Student: The target is an MmcQ-like protein from Porphyromonas, with this sequence: MTDIIQVREFCLSLPEATESFPFDDQTLVFKVMGKIFAIIPLDEEKESVALKSTEEVARKIRERYDSNVIPAPHLNKKYWSRIRLQREIPSALVEQLIKHSYCCVVKKLPKYLIKEYPQLLSVDDEAFDF

The starting antibody Fv is: VH: EVQLVQSGAEVKKPGASVKVSCKASGYTFTDYFQYWVRQAPGQGLEWIGEIIEGIDEINFNEKFKSRATLTVDTSTSTAYLELSSLRSEDTAVYYCARLFSDTYWGQGTLVTVSS VL: DIQMTQSPSSLSASVGDRVTITCKASQNVEKYLAWFQQKPGKAPKGLIRSAKTLESGVPSRFSGSGSGTDFTLTISSLQPEDFATYYCQQLYDSELTFGQGTKVEIK

How does it sit?

Tutor: Structures and binding effects here are predictions from scoring modelled interfaces, not measurements. Numbering is sequential along each chain; H: marks heavy, L: light, and unprefixed residues are the target's.

H:Phe33 and H:Phe100 lie against the target's loop residues Phe23 and His74. His74 also hydrogen-bonds to H:Glu50 and CDR-L3, while CDR-H2 runs along the strand bearing Lys35 and Ile36. Salt bridges pair H:Asp31 with Lys31, H:Asp56 with Lys35, L:Glu30 with Arg82, L:Lys31 with Asp43 and L:Arg49 with Asp24.

Student: What happens with H:Phe33Tyr, H:Gly54Ser and L:Leu91Ser together?

Tutor: The modelled interaction gets weaker. H:Ser54 adds packing against Ile36, but H:Tyr33 loses Phe23, L:Ser91 keeps only its backbone bond to His74, and H:Glu50's hydrogen bond to His74 disappears. The starting sequence remains the working design.

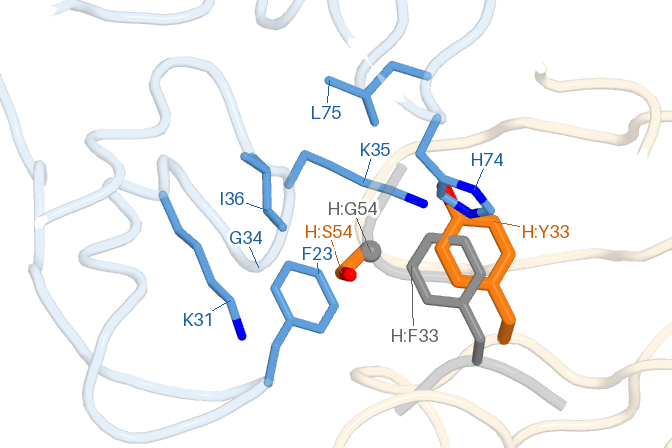
H:Gly54Ser and H:Phe33Tyr near Phe23, Ile36 and His74, with old side chains gray, new ones orange and target residues blue. Throughout, dashed lines are the polar contacts of just the one model drawn; the text goes by what most predictions agree on, which may be fewer bonds.

Student: And H:Tyr32His, H:Phe100Pro and H:Ser101Gly?

Tutor: Predicted affinity increases, so this becomes the working design. H:His32, like the tyrosine, only grazes Pro22 and Phe23. In CDR-H3, proline keeps Phe23 but releases His74, and glycine gives up a backbone bond to Phe23 and contact with Asp24. H:Glu57 gains a hydrogen bond to Trp80, but other contacts vanish, leaving the gain poorly explained. Perhaps proline and glycine suit the loop's shape.

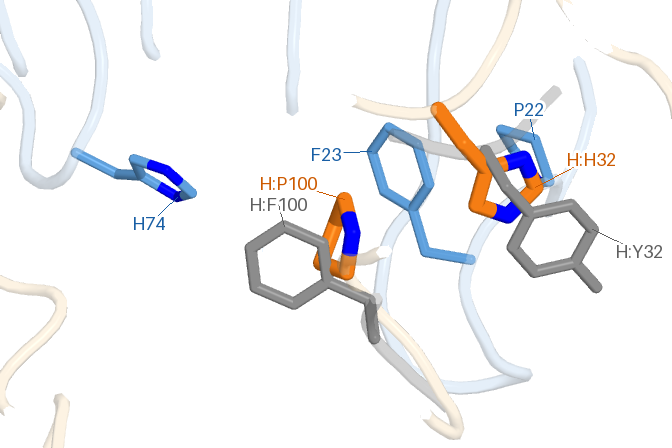
H:Tyr32His and H:Phe100Pro with Pro22, Phe23 and His74.

Student: What about H:Ile55Ala, in CDR-H2?

Tutor: It is predicted to be tolerated, with no clear gain, and is not kept. Isoleucine rests against Ile36 and Trp80, whereas alanine merely brushes Lys52, so that hydrophobic packing seems dispensable.

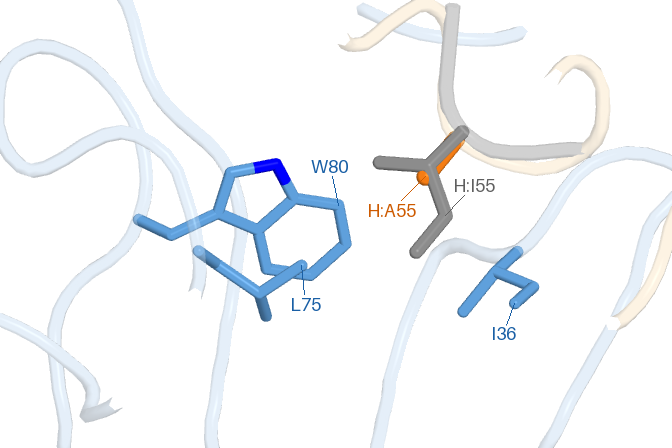
H:Ile55Ala with Ile36, Leu75 and Trp80.

Student: How does H:Gly54Ser fare alongside H:Leu99Ser?

Tutor: The calculation favors the pair, and both join the working design. H:Ser54 retains the backbone hydrogen bond to Ile36 and adds packing there. In CDR-H3, H:Ser99 loses leucine's faint contact with His74. Meanwhile H:Phe33 regains Phe23, L:Leu96 regains His74, and H:Ile55 replaces H:Glu57 against Leu75. The fit may be snugger, though neither mutation can claim the credit alone.

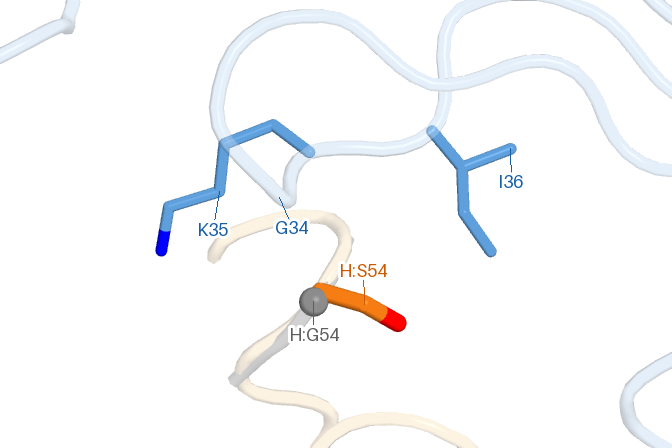
H:Gly54Ser beside Gly34, Lys35 and Ile36.

Student: And L:Leu91Ser by itself?

Tutor: The predicted effect is neutral, so leucine stays. A marginal contact with His74 gives way to a backbone hydrogen bond, suggesting that this CDR-L3 side chain contributes little.

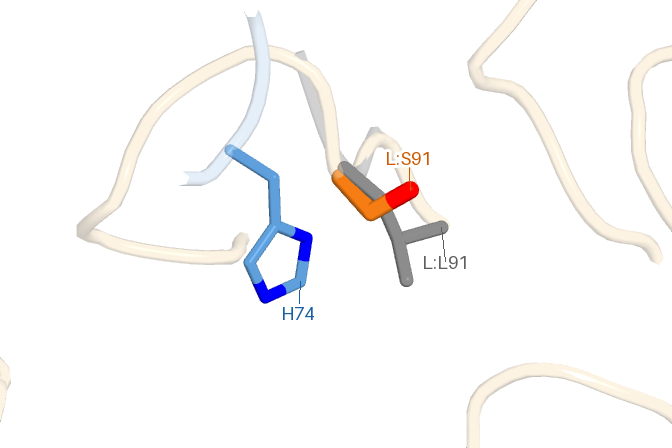
L:Leu91Ser next to His74.

Student: Suppose H:Phe33Tyr comes with L:Ser94Phe?

Tutor: Predicted affinity decreases sharply, and both are dropped. L:Phe94 reaches Asn76, where serine only skims His74 and Leu75. In CDR-H1, H:Tyr33 keeps His74 but loses Phe23 and Leu75, and H:Glu50's bond to His74 breaks again. The added hydroxyl may fit poorly among those nonpolar groups, though the bulk at L:94 could also matter.

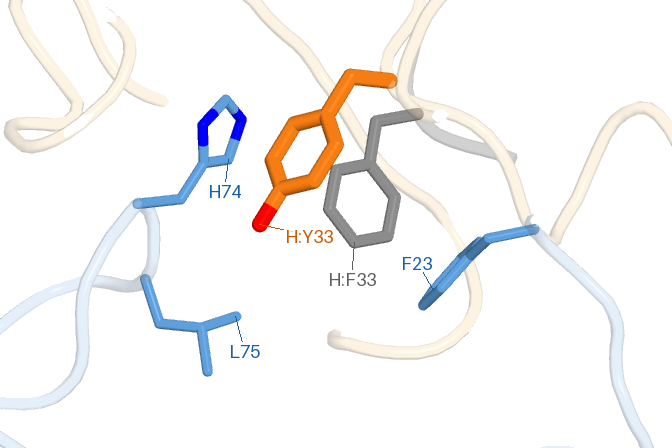
H:Phe33Tyr with Phe23, His74 and Leu75.

Student: What does H:Ile55Trp do?

Tutor: The modelled interaction gets much weaker, so isoleucine stays. Tryptophan keeps Ile36, Leu75 and Trp80 and adds Ile39, yet H:Phe33 comes away from Phe23 and Leu75. The large ring probably gains its own contacts by disturbing the neighboring fit.

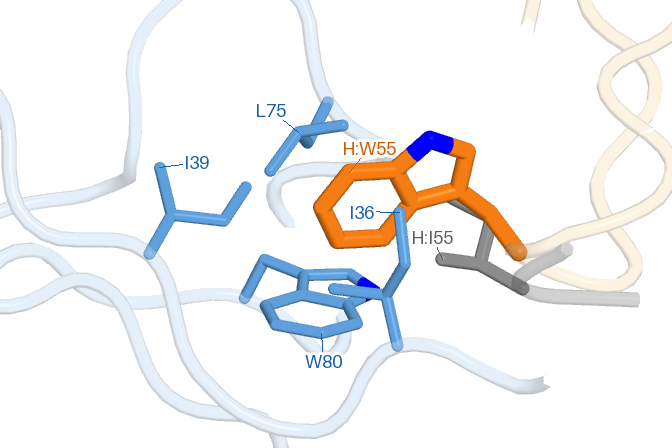
H:Ile55Trp among Ile36, Ile39, Leu75 and Trp80.

Student: How about H:Glu53Ala, H:Ile55Leu and L:Glu30Asp?

Tutor: The calculation strongly disfavors them, and none is kept. H:Ala53 preserves a backbone bond to Lys35 but loses the salt bridge glutamate makes there. H:Leu55 misses Leu75. The shorter L:Asp30 loses its bridge to Arg82 and sits near the like-charged Glu44. Two lost ion pairs are a plausible cause, but H:Phe33 also leaves Phe23, and the effects cannot be separated.

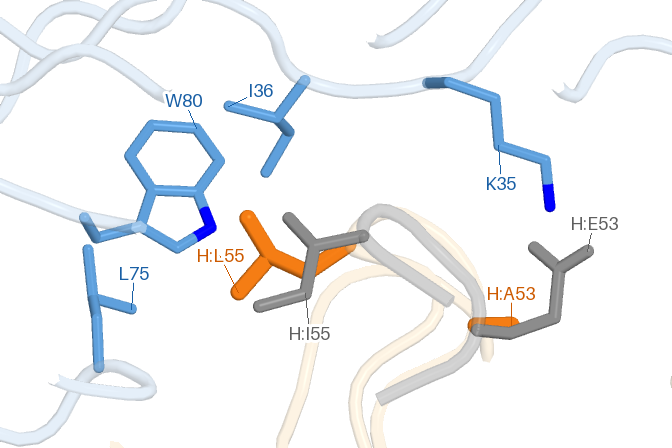
H:Ile55Leu and H:Glu53Ala with Lys35, Ile36, Leu75 and Trp80.

Student: And H:Ser54His with L:Leu91Ser?

Tutor: The predicted effect is strongly negative, so the working design stands. L:Ser91 again forms its backbone bond to His74. H:His54 holds Ile36 and reaches Phe23, while H:Phe33 loses Phe23 and Leu75. Since L:Leu91Ser alone is neutral, histidine is the likelier cause, perhaps by crowding H:Phe33.

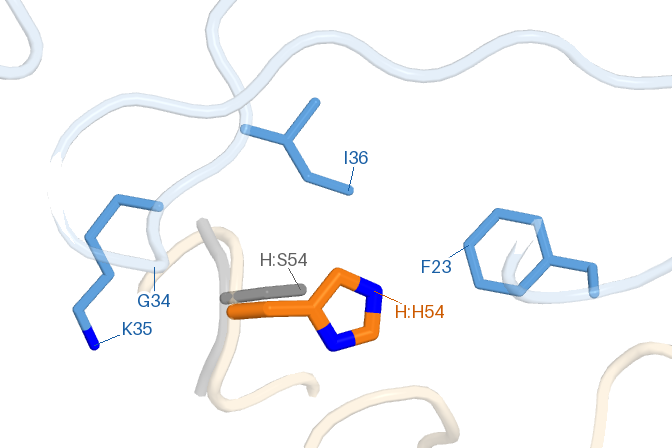
H:Ser54His with Phe23, Lys35 and Ile36.

Student: What comes of H:Asp31Ser and H:Gly101Thr?

Tutor: They are predicted to be damaging and are discarded. H:Ser31 still meets Pro22 but has no charge to pair with Lys31. H:Thr101 gains a hydrogen bond to Phe23's backbone and contacts Phe23 and Asp24, while H:Phe33 loses Leu75. Either mutation could be responsible.

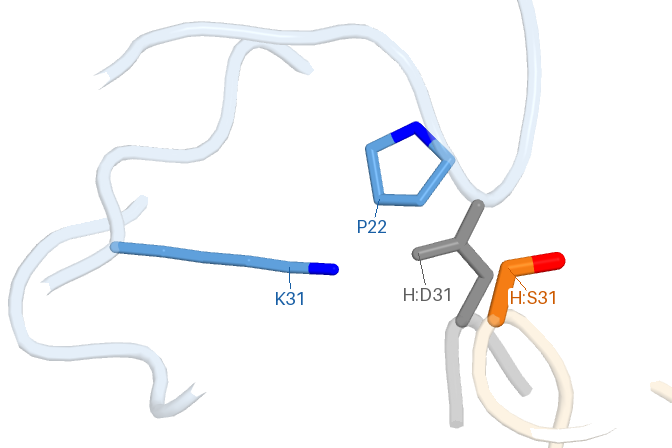
H:Asp31Ser near Pro22 and Lys31.

Student: Does L:Glu55Gln matter?

Tutor: Predicted affinity is essentially unchanged, and glutamate stays. Neither residue makes lasting contact with the target from this CDR-L2 position, which probably explains why removing the charge does little.

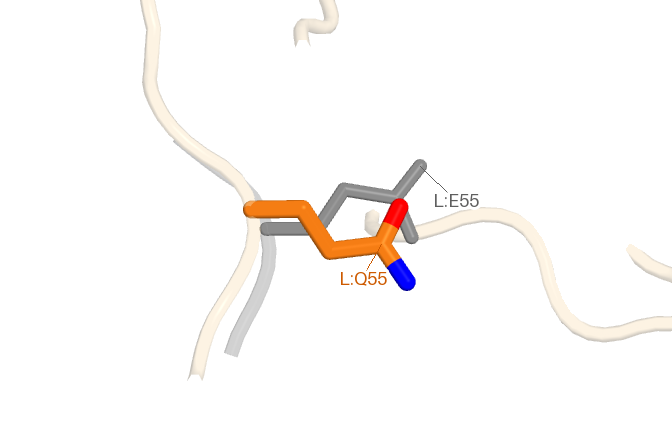
L:Glu55Gln, with no target residue close enough to draw.

Student: What about H:Ile55Ala on the present working design?

Tutor: This time it is predicted to be advantageous, and it is carried forward. Alanine surrenders Ile36 and Trp80 and only brushes Lys52 and Leu75, but H:Ile52 and H:Glu57 now settle against Leu75. The smaller side chain may make room for them. The earlier, neutral trial lacked H:Ser54 and H:Ser99, so context appears to matter.

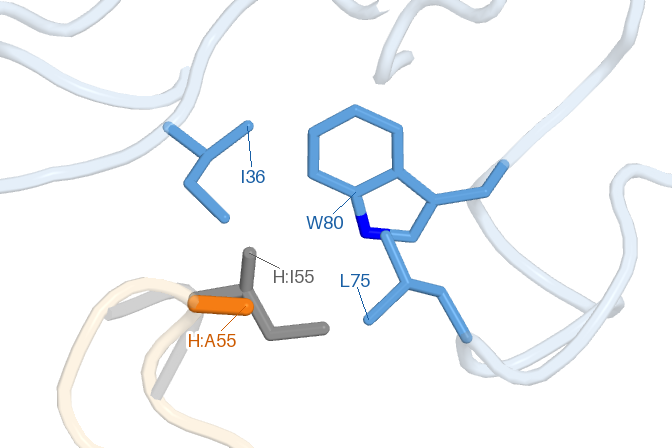
H:Ile55Ala with Ile36, Leu75 and Trp80.

Student: And H:Phe33Tyr, H:Asp56Glu and H:Gly101Tyr together?

Tutor: Predicted affinity falls steeply, and all are rejected. H:Tyr33 again loses Phe23 and Leu75. H:Glu56 still touches Lys35 but moves its salt bridge to Lys52. H:Tyr101 adds contacts with Phe23 and Asp24, while H:His32 loses Phe23. The recurring pattern casts suspicion on H:Tyr33 without isolating it.

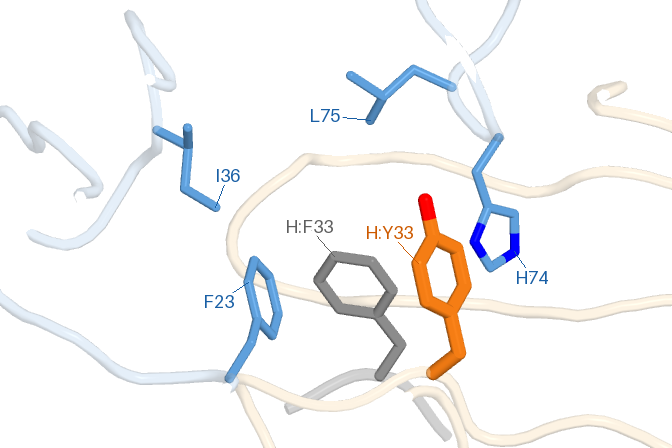
H:Phe33Tyr with Phe23, Ile36, His74 and Leu75.

Student: What if H:Phe33Arg is paired with L:Leu91Gly?

Tutor: The modelled interaction becomes far weaker, so neither is adopted. Arginine trades the ring's packing against Phe23, His74 and Leu75 for a hydrogen bond to His74's backbone. Glycine likewise swaps His74 packing for a backbone bond, and H:Glu50 loses its hold on His74. A charged side chain seems ill suited to this largely nonpolar patch, though glycine may contribute.

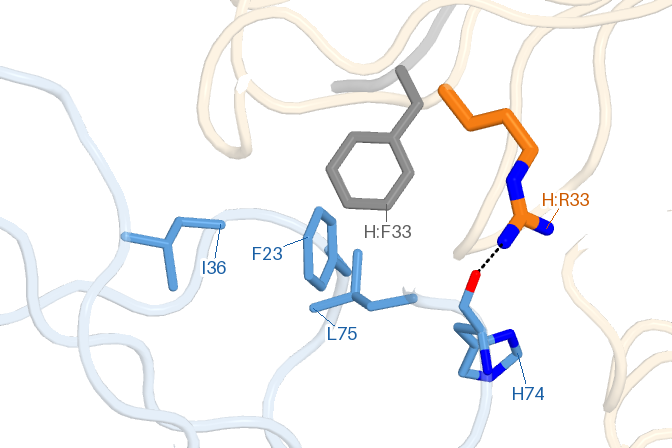
H:Phe33Arg with Phe23, His74 and Leu75.

Student: How does H:Ala55Thr compare?

Tutor: The calculation shows no clear preference, and alanine stays. Threonine recovers Ile36 and Trp80, but H:Ile52 and H:Glu57 leave Leu75, apparently an even exchange.

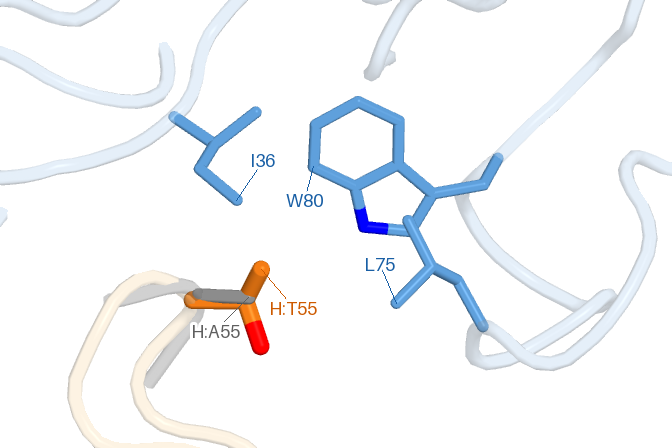
H:Ala55Thr with Ile36, Leu75 and Trp80.

Student: And H:Ser54Gly with L:Tyr32Gly?

Tutor: The pair is predicted to be very damaging and is dropped. H:Gly54 keeps the backbone bond to Ile36 but loses the packing, and in CDR-L1, removing the tyrosine ring abandons Pro73. Both remove surface that fits the target, and glycine may also loosen the loops.

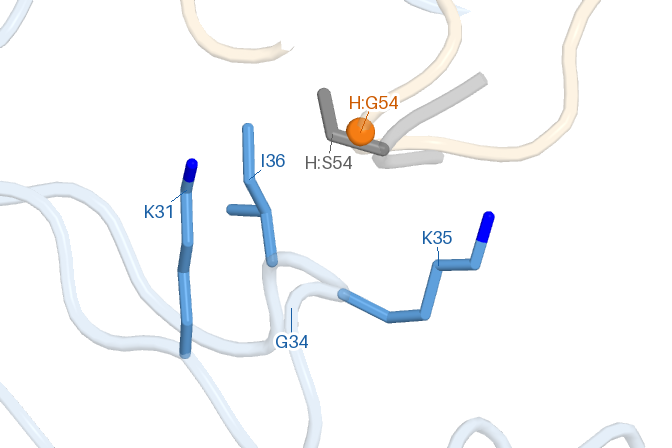
H:Ser54Gly beside Lys35 and Ile36.

Student: What does H:Gly101Leu do?

Tutor: Predicted affinity decreases, so glycine stays. Leucine exchanges a faint contact with Phe23 for one with Asp24, while H:His32 loses Phe23 and both H:Phe33 and H:Ile52 lose Leu75. Bulk here may shift the neighboring loops, which would fit the threonine and tyrosine trials too.

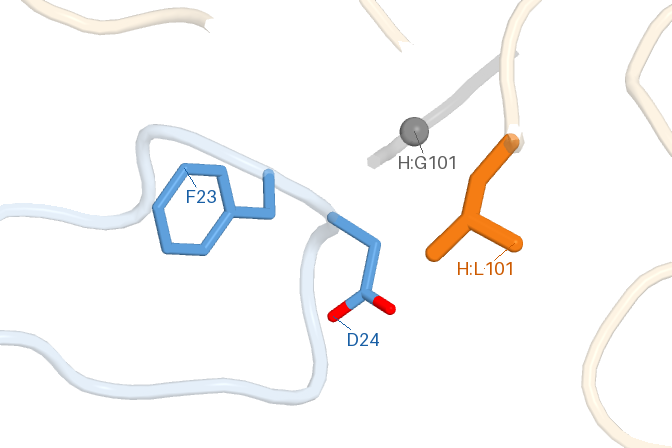
H:Gly101Leu near Phe23 and Asp24.

Student: Which design is best overall?

Tutor: The one carrying H:Tyr32His, H:Gly54Ser, H:Ile55Ala, H:Leu99Ser, H:Phe100Pro and H:Ser101Gly. Its interface is modelled with confidence, and its predicted interaction is far stronger than the starting design's.

Its sequence is: VH: EVQLVQSGAEVKKPGASVKVSCKASGYTFTDHFQYWVRQAPGQGLEWIGEIIESADEINFNEKFKSRATLTVDTSTSTAYLELSSLRSEDTAVYYCARSPGDTYWGQGTLVTVSS VL: DIQMTQSPSSLSASVGDRVTITCKASQNVEKYLAWFQQKPGKAPKGLIRSAKTLESGVPSRFSGSGSGTDFTLTISSLQPEDFATYYCQQLYDSELTFGQGTKVEIK

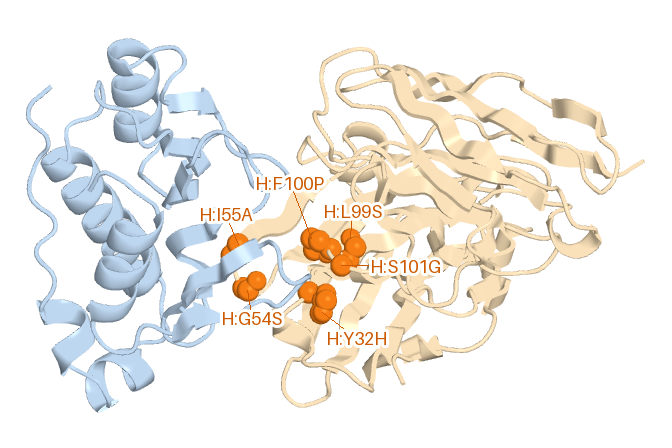
The final complex, with the target pale blue, the binder pale orange and side chains that differ from the start as orange spheres.

Student: So what does this target want from a binder?

Tutor: The predictions favor a close fit around Phe23, His74 and Leu75. That means phenylalanine at H:33, H:Glu50 hydrogen-bonding to His74, and H:Ile52 and H:Glu57 against Leu75. H:His32 and H:Pro100 flank Phe23, and the rings of L:Tyr32 and L:Tyr92 cover Pro73.

Small residues are favored nearby: serine at H:54 against Ile36, alanine or threonine at H:55, and glycine at H:101. The favored designs also keep acidic H:Asp31, H:Glu53, H:Asp56 and L:Glu30 facing Lys31, Lys35 and Arg82, and basic L:Lys31 and L:Arg49 facing Asp43 and Asp24.

The predictions argue against tryptophan at H:55, leucine at H:101 and probably histidine at H:54. Tyrosine or arginine at H:33, broken salt bridges and loss of L:Tyr32 also look unfavorable, though they appear only in combined mutations. Above all, avoid a new contact that pulls H:Phe33 away from Phe23 and Leu75.